Engineer: The target is a GST N-terminal domain-containing protein, or possibly one domain of it: MSDTTSRPIVYFKNNCPFCLKVKLFLLEAGMMDDVEIREFEPGSKQEKEIRAELDTRLEKVSFPSAQLEPGRYIAESDDIIAFLAARSGREPASMPVLNNYVEGALKPMLKLWKENLELKAAAA

The starting binder is a nanobody, numbered sequentially along its chain: QVQLQESGGGLVQAGGSLRLSCAVSGITVTDFTMYWYRQAPGKQRELVAIILRGGIEAYADSAKGRFTISRDNTKNTVYLQMDNLKPEDTAVYYCNAKDSNGQYWGQGTQVTVSS

The two are predicted to dock like this:
């Protein structure tokens, strides 16, 4: 009959490393069509609209975020990936592009950023 | 020391029910995404269910409508209620805890469903 089940909605901020993690998961899993993507440039009209929606639903607005089903919202890239992977039977650990990004770029970048802050604090 | 200890497995007839438990020590279950996986002989380990740190649940298609993940924060324990069991559910079931730093595995509990 008519389809009343909505797709999950994922909210992305452009140029966000954690949003890229979720995008890579979706691309490598072949799930780009299984979700509705709402992406914005920082400072845009779309950002204001998306934040207004999320502000009524999340205790703290952050990106990426997702509406899993009507009225059911989460944040955190790892949680979003875990949820979508579970529903689709996909295994993130078997996705070489995603894992190469996470292990080879994202984690090293975060470590270096933390070390930079610690070095600056020590030099001050 | 972190330990995840599964229990509650066993032999059950098709259509029956089992409740698996994962007793957790050394970490707090609400700080982790908690998982149930299973592995049948000759097959790859597959996800069955998750419960996110905030309590939201998700299920693999094979488990939907029949299995329920839950947790008891006061006992630091995660459960998998399995109803309407089928021979295809025969596997070793593993508890897993994951956060941004890493993950921990239990040793598994055998579930055997006879026709």
């Amino acid at each position: 009959m008519s389809d009343t089940t909505s797709r999950p909605i994922v909210y992305f901020k452009n140029n966000c490393p954690f949003c890229l993690k979720v995008k890579l998961f979706l691309l490598e899993a072949g799930m780009m069509d299984d979700v509705e993507i709402r992406e914005f440039e920082p400072g845009s009209k779309q950002e204001k609209e998306i934040r207004a929606e999320l502000d009524t639903r999340l205790e703290k607005v952050s990106f990426p975020s997702a509406q899993l089903e009507p009225g059911r919202y989460i944040a955190e890239s790892d949680d979003i990936i875990a949820f979508l992977a579970a529903r689709s039977g996909r295994e993130p650990a078997s996705m070489p592009v995603l894992n190469n990004y996470v292990e080879g770029a994202l984690k090293p970048m975060l470590k270096l950023w933390k070390e930079n802050l610690e070095l600056k604090a020590a030099a001050a | 020391q972190v330990q995840l200890q599964e229990s509650g497995g066993g032999l059950v007839q098709a259509g029956g029910s089992l409740r698996l438990s994962c007793a957790v020590s050394g970490i707090t279950v609400t700080d982790f995404t908690m998982y149930w996986y299973r592995q049948a002989p000759g097959k790859q380990r597959e996800l069955v269910a998750i419960i996110l740190r905030g309590g939201i649940e998700a299920y693999a298609d094979s488990a939907k409508g029949r299995f329920t993940i839950s947790r008891d924060n006061t006992k630091n324990t995660v459960y998998l209620q399995m109803d309407n069991l089928k021979p295809e559910d025969t596997a070793v079931y593993y508890c897993n805890a994951k956060d941004s730093n890493g993950q921990y595995w239990g040793q598994g509990t055998q579930v055997t469903v006879s026709s």

Analyst: All structures and binding changes here are a computer model's predictions, not experimental observations.

Engineer: What happens to the nanobody with T to Y at position 33, L to I at 52 and S to D at 100?

Analyst: It ranks worse than the start, which remains the reference. Originally, T33 in CDR1 hydrogen-bonds to target D79, L52 in CDR2 rests against that aspartate, and S100 in CDR3 grazes target D78 and K107. The variant has no reliable placement, so its contacts are unknown. Tyrosine may be too bulky, or the added acid unwelcome near target D78.

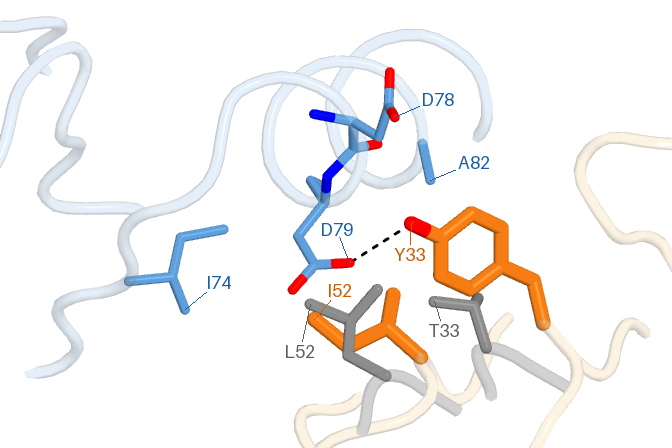
T to Y at 33 and L to I at 52 near target D78, D79 and A82, with old side chains gray, new ones orange and target residues blue. These views use one predicted model apiece and draw its polar contacts as dashes; the discussion ignores those that don't recur across predictions.

Engineer: How about I to V at position 50, R to T at 53 and I to V at 56, all in CDR2?

Analyst: Computed binding goes down, and the pose becomes uncertain. In the reference, I50 lies against target A82 and A86, R53 forms a salt bridge with target D79, and I56 nestles among target L68, R72, I74 and F83. Threonine cannot keep that charge pair and each valine offers less nonpolar surface, but their effects cannot be separated.

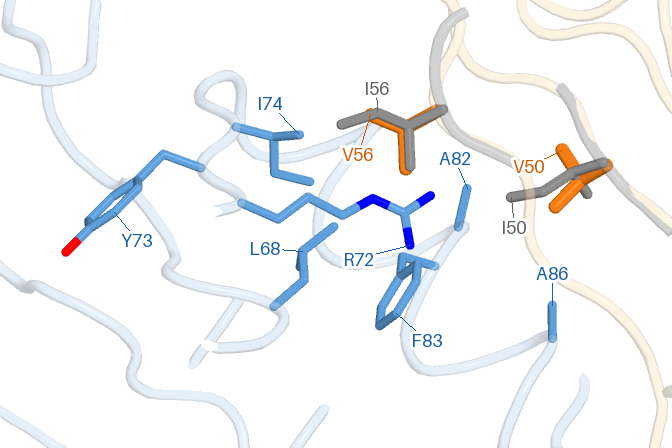
I to V at 56 and at 50, with target L68, R72, I74, A82, F83 and A86.

Engineer: And Y to S at position 35, L to P at 52 and A to T at 58?

Analyst: That ranks far worse, with no dependable pose. The reference's Y35 brushes target A82, L52 meets target D79, and A58 sits against target F83. Proline could distort CDR2, threonine could crowd the target's ring, and serine could leave a gap.

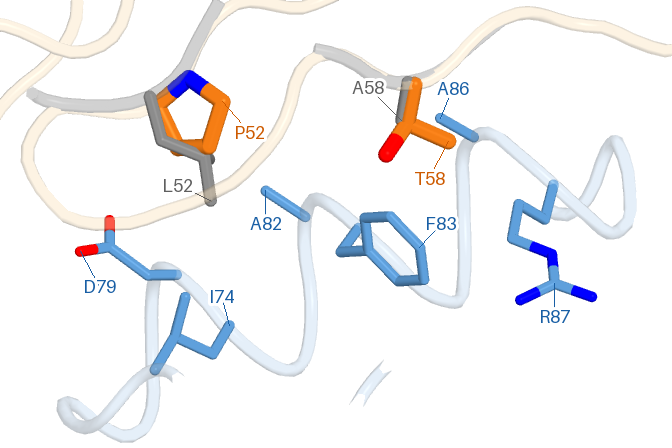
A to T at 58 and L to P at 52, overlaid on the earlier pose near target D79, A82 and F83.

Engineer: What about T to I at position 33 with I to V at 50?

Analyst: Computed binding goes up by a large margin, and this becomes the reference. I33 gives up threonine's hydrogen bond but lies against target D78, D79 and A82, while V50 loosens to a light touch on target A82 and A86. Broader coverage of this helix plausibly outweighs the hydrogen bond, though neither replacement is tested alone. V50 also appears in an earlier losing variant, so its partners evidently matter.

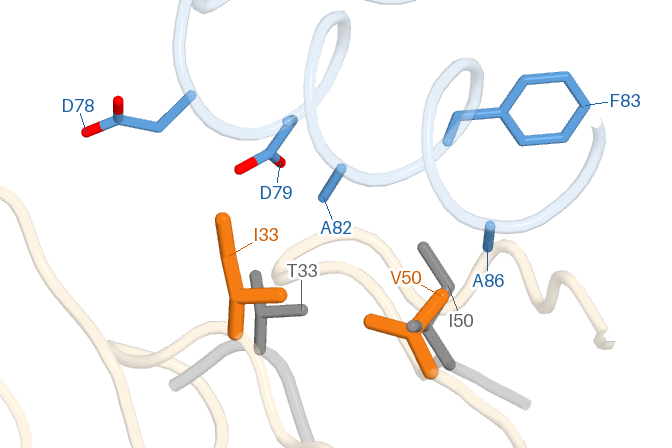
T to I at 33 and I to V at 50, with target D78, D79, A82 and A86.

Engineer: From there, what do Y to W at position 35 and L to V at 52 do?

Analyst: The pair is predicted to be neutral and is not kept. W35 presses more fully on target A82, but V52 retains only target D79, where leucine also reaches F83. The binder's V50 moves closer against target A86, and its framework L47 shifts from target A86 to A85. Gains and losses may cancel.

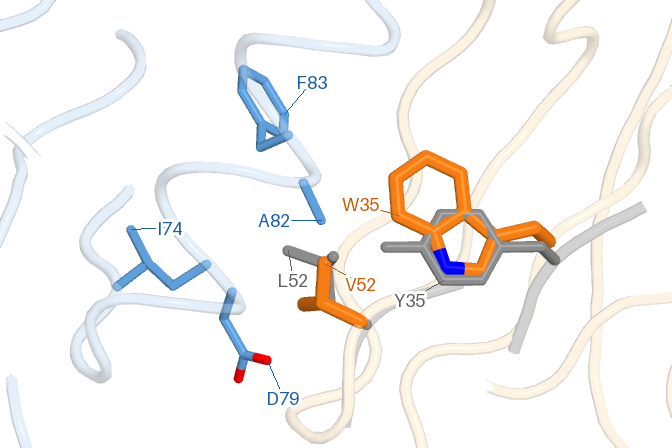
L to V at 52 and Y to W at 35, with target D79, A82 and F83.

Engineer: What of V to I at position 29, E to A at 57 and Q to E at 103?

Analyst: This variant ranks better, and all three replacements carry forward into the new reference. Binder positions 29 in CDR1 and 103 in CDR3 have no lasting target contact before or after. In CDR2, E57 skims target R72 and F83, and alanine skims only F83. The contacts do not explain the gain.

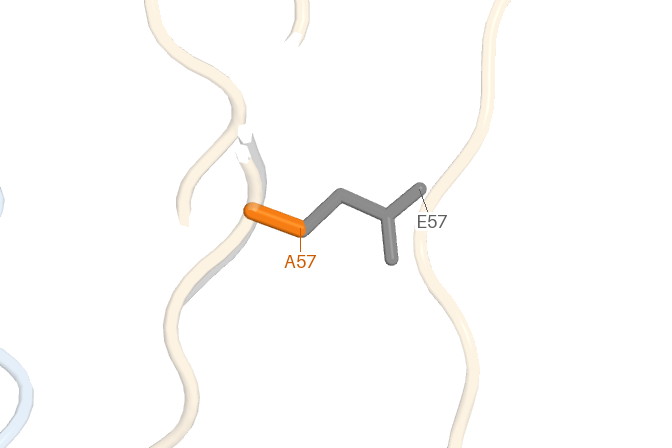
E to A at 57, with no target residue near enough to draw.

Engineer: Suppose we take V to G at position 50, R to S at 53 and Y to W at 59?

Analyst: Computed binding goes down sharply, and the model cannot place the binder confidently. The reference's R53 holds target D79 through a salt bridge, close packing and a backbone hydrogen bond, whereas V50 only grazes target A82 and A86, and Y59 target A86 and R87. Losing arginine's charge is a likely cost, and glycine may also destabilize CDR2.

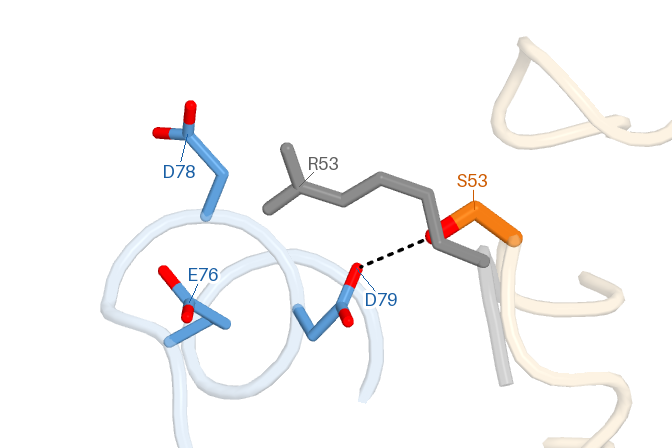
R to S at 53, with target E76, D78 and D79.

Engineer: How do I to K at position 33, A to F at 58 and S to R at 100 fare?

Analyst: They are predicted to be strongly deleterious together, leaving the pose unresolved. Lysine replaces the branched I33 that covers the target helix, and phenylalanine may not fit where A58 meets target F83. The reference's S100 has a backbone hydrogen bond to target K107, whose charge could repel arginine.

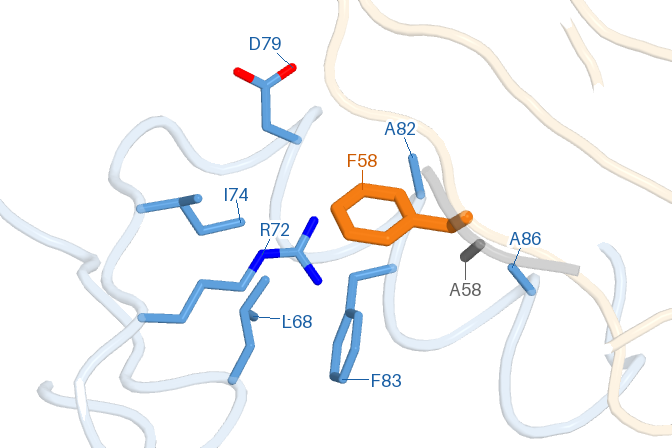
A to F at 58, with target residues including I74, A82, F83 and A86.

Engineer: And L to G at position 52 with S to L at 100?

Analyst: This ranks far worse and yields no trustworthy pose. Glycine removes the side chain that spans target D79 and F83. Leucine at binder position 100 could in principle keep a backbone bond to target K107, but its bulk might displace the loop.

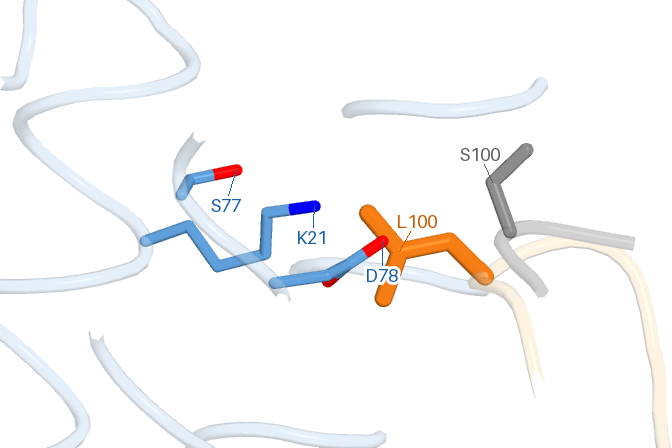
S to L at 100, overlaid on the earlier pose near target K21, S77 and D78.

Engineer: What follows from I to D at position 33, Y to R at 35 and S to P at 100?

Analyst: Computed binding goes down steeply, with no settled placement. Aspartate would put a negative charge where I33 meets target D78 and D79, suggesting repulsion. Arginine brings a charge where Y35 brushes nonpolar target A82, and proline could bend CDR3 away from target K107.

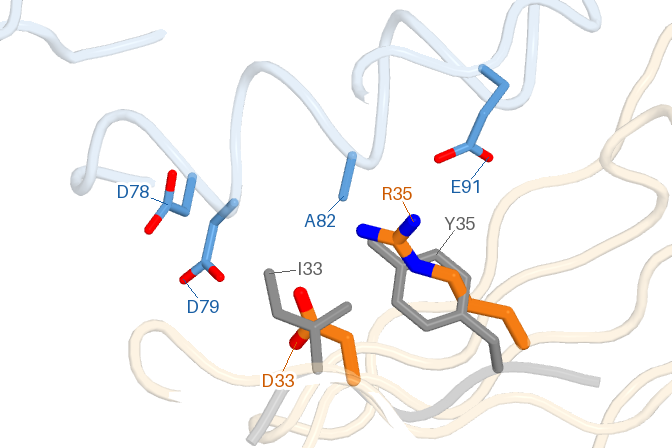
I to D at 33 and Y to R at 35, with target D78, D79, A82 and E91.

Engineer: What about V to G at position 50, I to N at 56 and S to I at 100?

Analyst: The combination is predicted to be highly deleterious, and its pose is uncertain. Polar asparagine seems ill suited to the largely nonpolar patch of target L68, R72, I74 and F83 that I56 covers. Glycine also removes V50's light contacts, and isoleucine adds bulk near target K107.

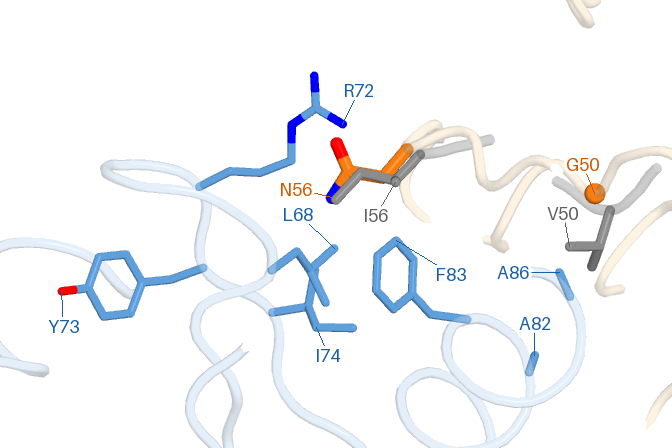
I to N at 56 and V to G at 50, with target L68, R72, I74, A82, F83 and A86.

Engineer: And L to Y at position 52 with I to L at 56?

Analyst: That variant ranks far worse, without a reliable pose. The reference's L52 and I56 both lean on target F83. Tyrosine may overfill that space, and leucine branches differently from isoleucine, so shape probably matters as well as hydrophobicity.

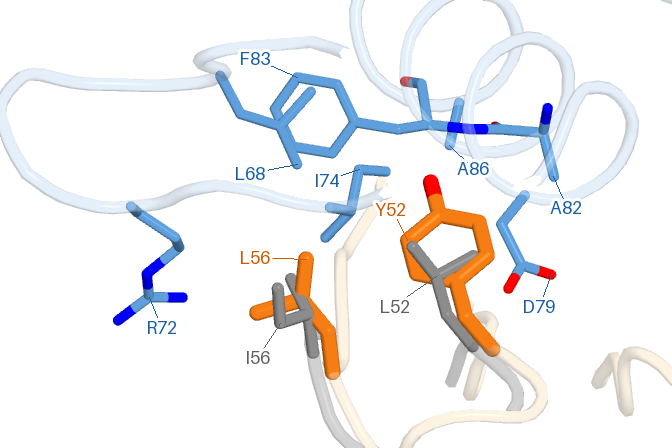
L to Y at 52 and I to L at 56, with target L68, R72, I74, D79 and F83.

Engineer: How does I to K at position 33 do with R to Y at 53?

Analyst: Computed binding goes down a long way, and no clear pose emerges. Both original residues contact target D79. Tyrosine cannot form R53's salt bridge, and lysine apparently does not compensate, perhaps because binder position 33 needs a snug fit more than an opposite charge.

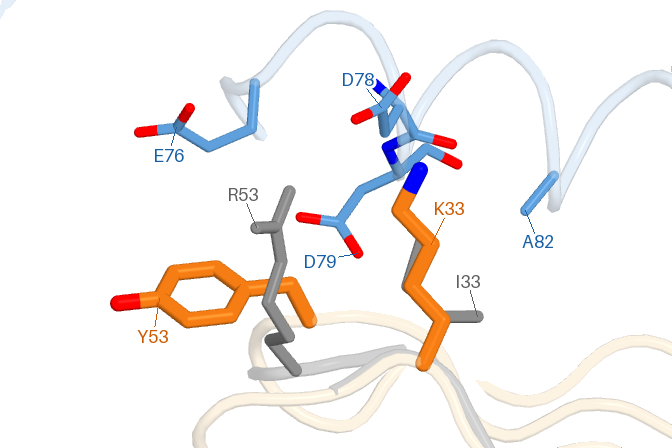
I to K at 33 and R to Y at 53, overlaid on the earlier pose near target E76, D78, D79 and A82.

Engineer: What about Y to R at position 59 and N to Q at 101?

Analyst: It ranks worse than the reference. Before and after, binder position 59 lightly touches target A86 and R87, and position 101 target K107. Both lie beside positive target residues, so the new arginine might be repelled, but the unchanged contacts leave the cause open.

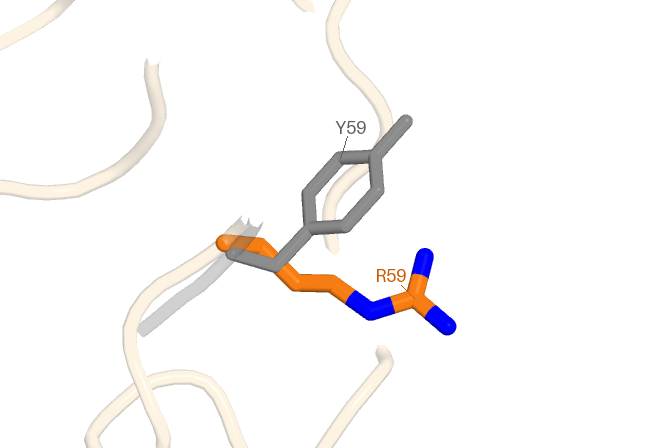
Y to R at 59, with no target residue close enough to show.

Engineer: And G to A at both positions 54 and 102?

Analyst: Computed binding is about unchanged, so the reference stays. A54 in CDR2 gains a faint contact with target D79, while binder position 102 still has no persistent contact. There seems to be room for the methyl groups but little to gain.

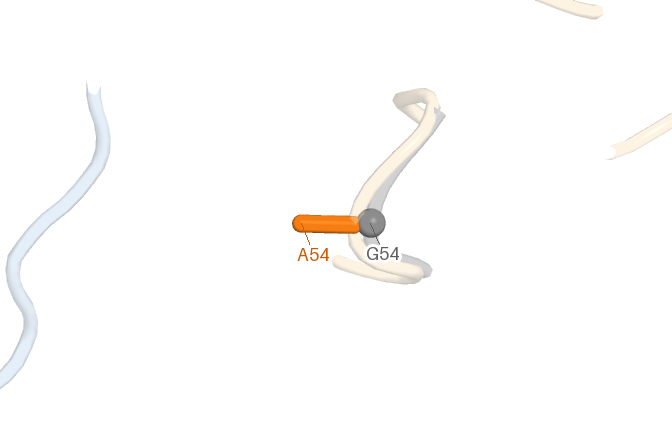
G to A at 54, with no target residue within drawing range.

Engineer: What of T to A at position 28, F to Y at 32 and A to P at 57?

Analyst: These are predicted to be neutral together and are not adopted. CDR1 positions 28 and 32 make no sustained target contact either way, and P57 grazes target F83 as alanine does, which fits the lack of change.

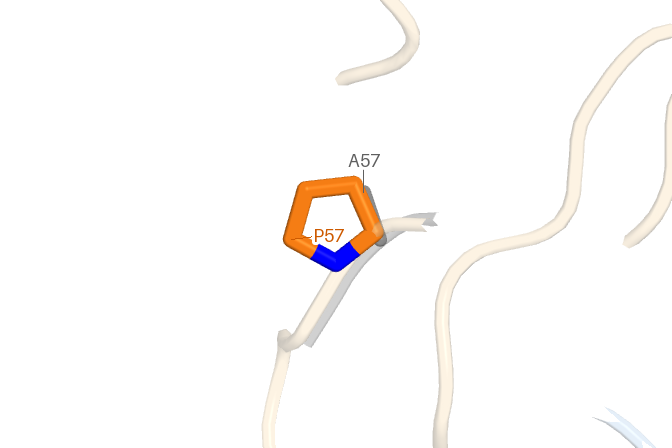
A to P at 57, with no target residue near enough to appear.

Engineer: Which design is best overall?

Analyst: The one combining V to I at 29, T to I at 33, I to V at 50, E to A at 57 and Q to E at 103. It ranks far better than the start and has a confidently predicted interface: QVQLQESGGGLVQAGGSLRLSCAVSGITITDFIMYWYRQAPGKQRELVAVILRGGIAAYADSAKGRFTISRDNTKNTVYLQMDNLKPEDTAVYYCNAKDSNGEYWGQGTQVTVSS

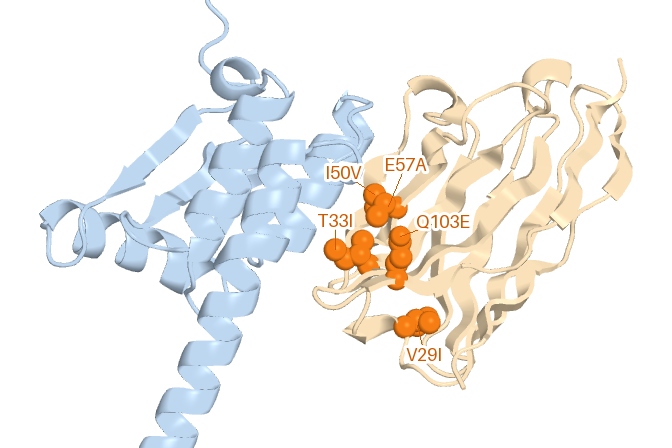
The final complex, with the target pale blue, the binder pale orange and side chains that differ from the start as orange spheres.

Engineer: What does this target want from a binder?

Analyst: The predictions favor close-fitting aliphatic side chains and a well-placed positive charge. Binder I33 covers target D78, D79 and A82, L52 spans target D79 and F83, and I56 fills the patch of target L68, R72, I74 and F83. Binder R53 pairs with target D79. Small residues seem to suit binder positions 58, against target F83, and 100, with its backbone bond to target K107. Framework L47 adds contact with target A86, while binder K64 remains near the like-charged target R87.

The predictions disfavor variants with charge or an aromatic ring at binder position 33, glycine at 50, glycine, proline or tyrosine at 52, loss of R53 or I56, or larger residues at 58 or 100. Because replacements always come in groups, these preferences are inferences about each position.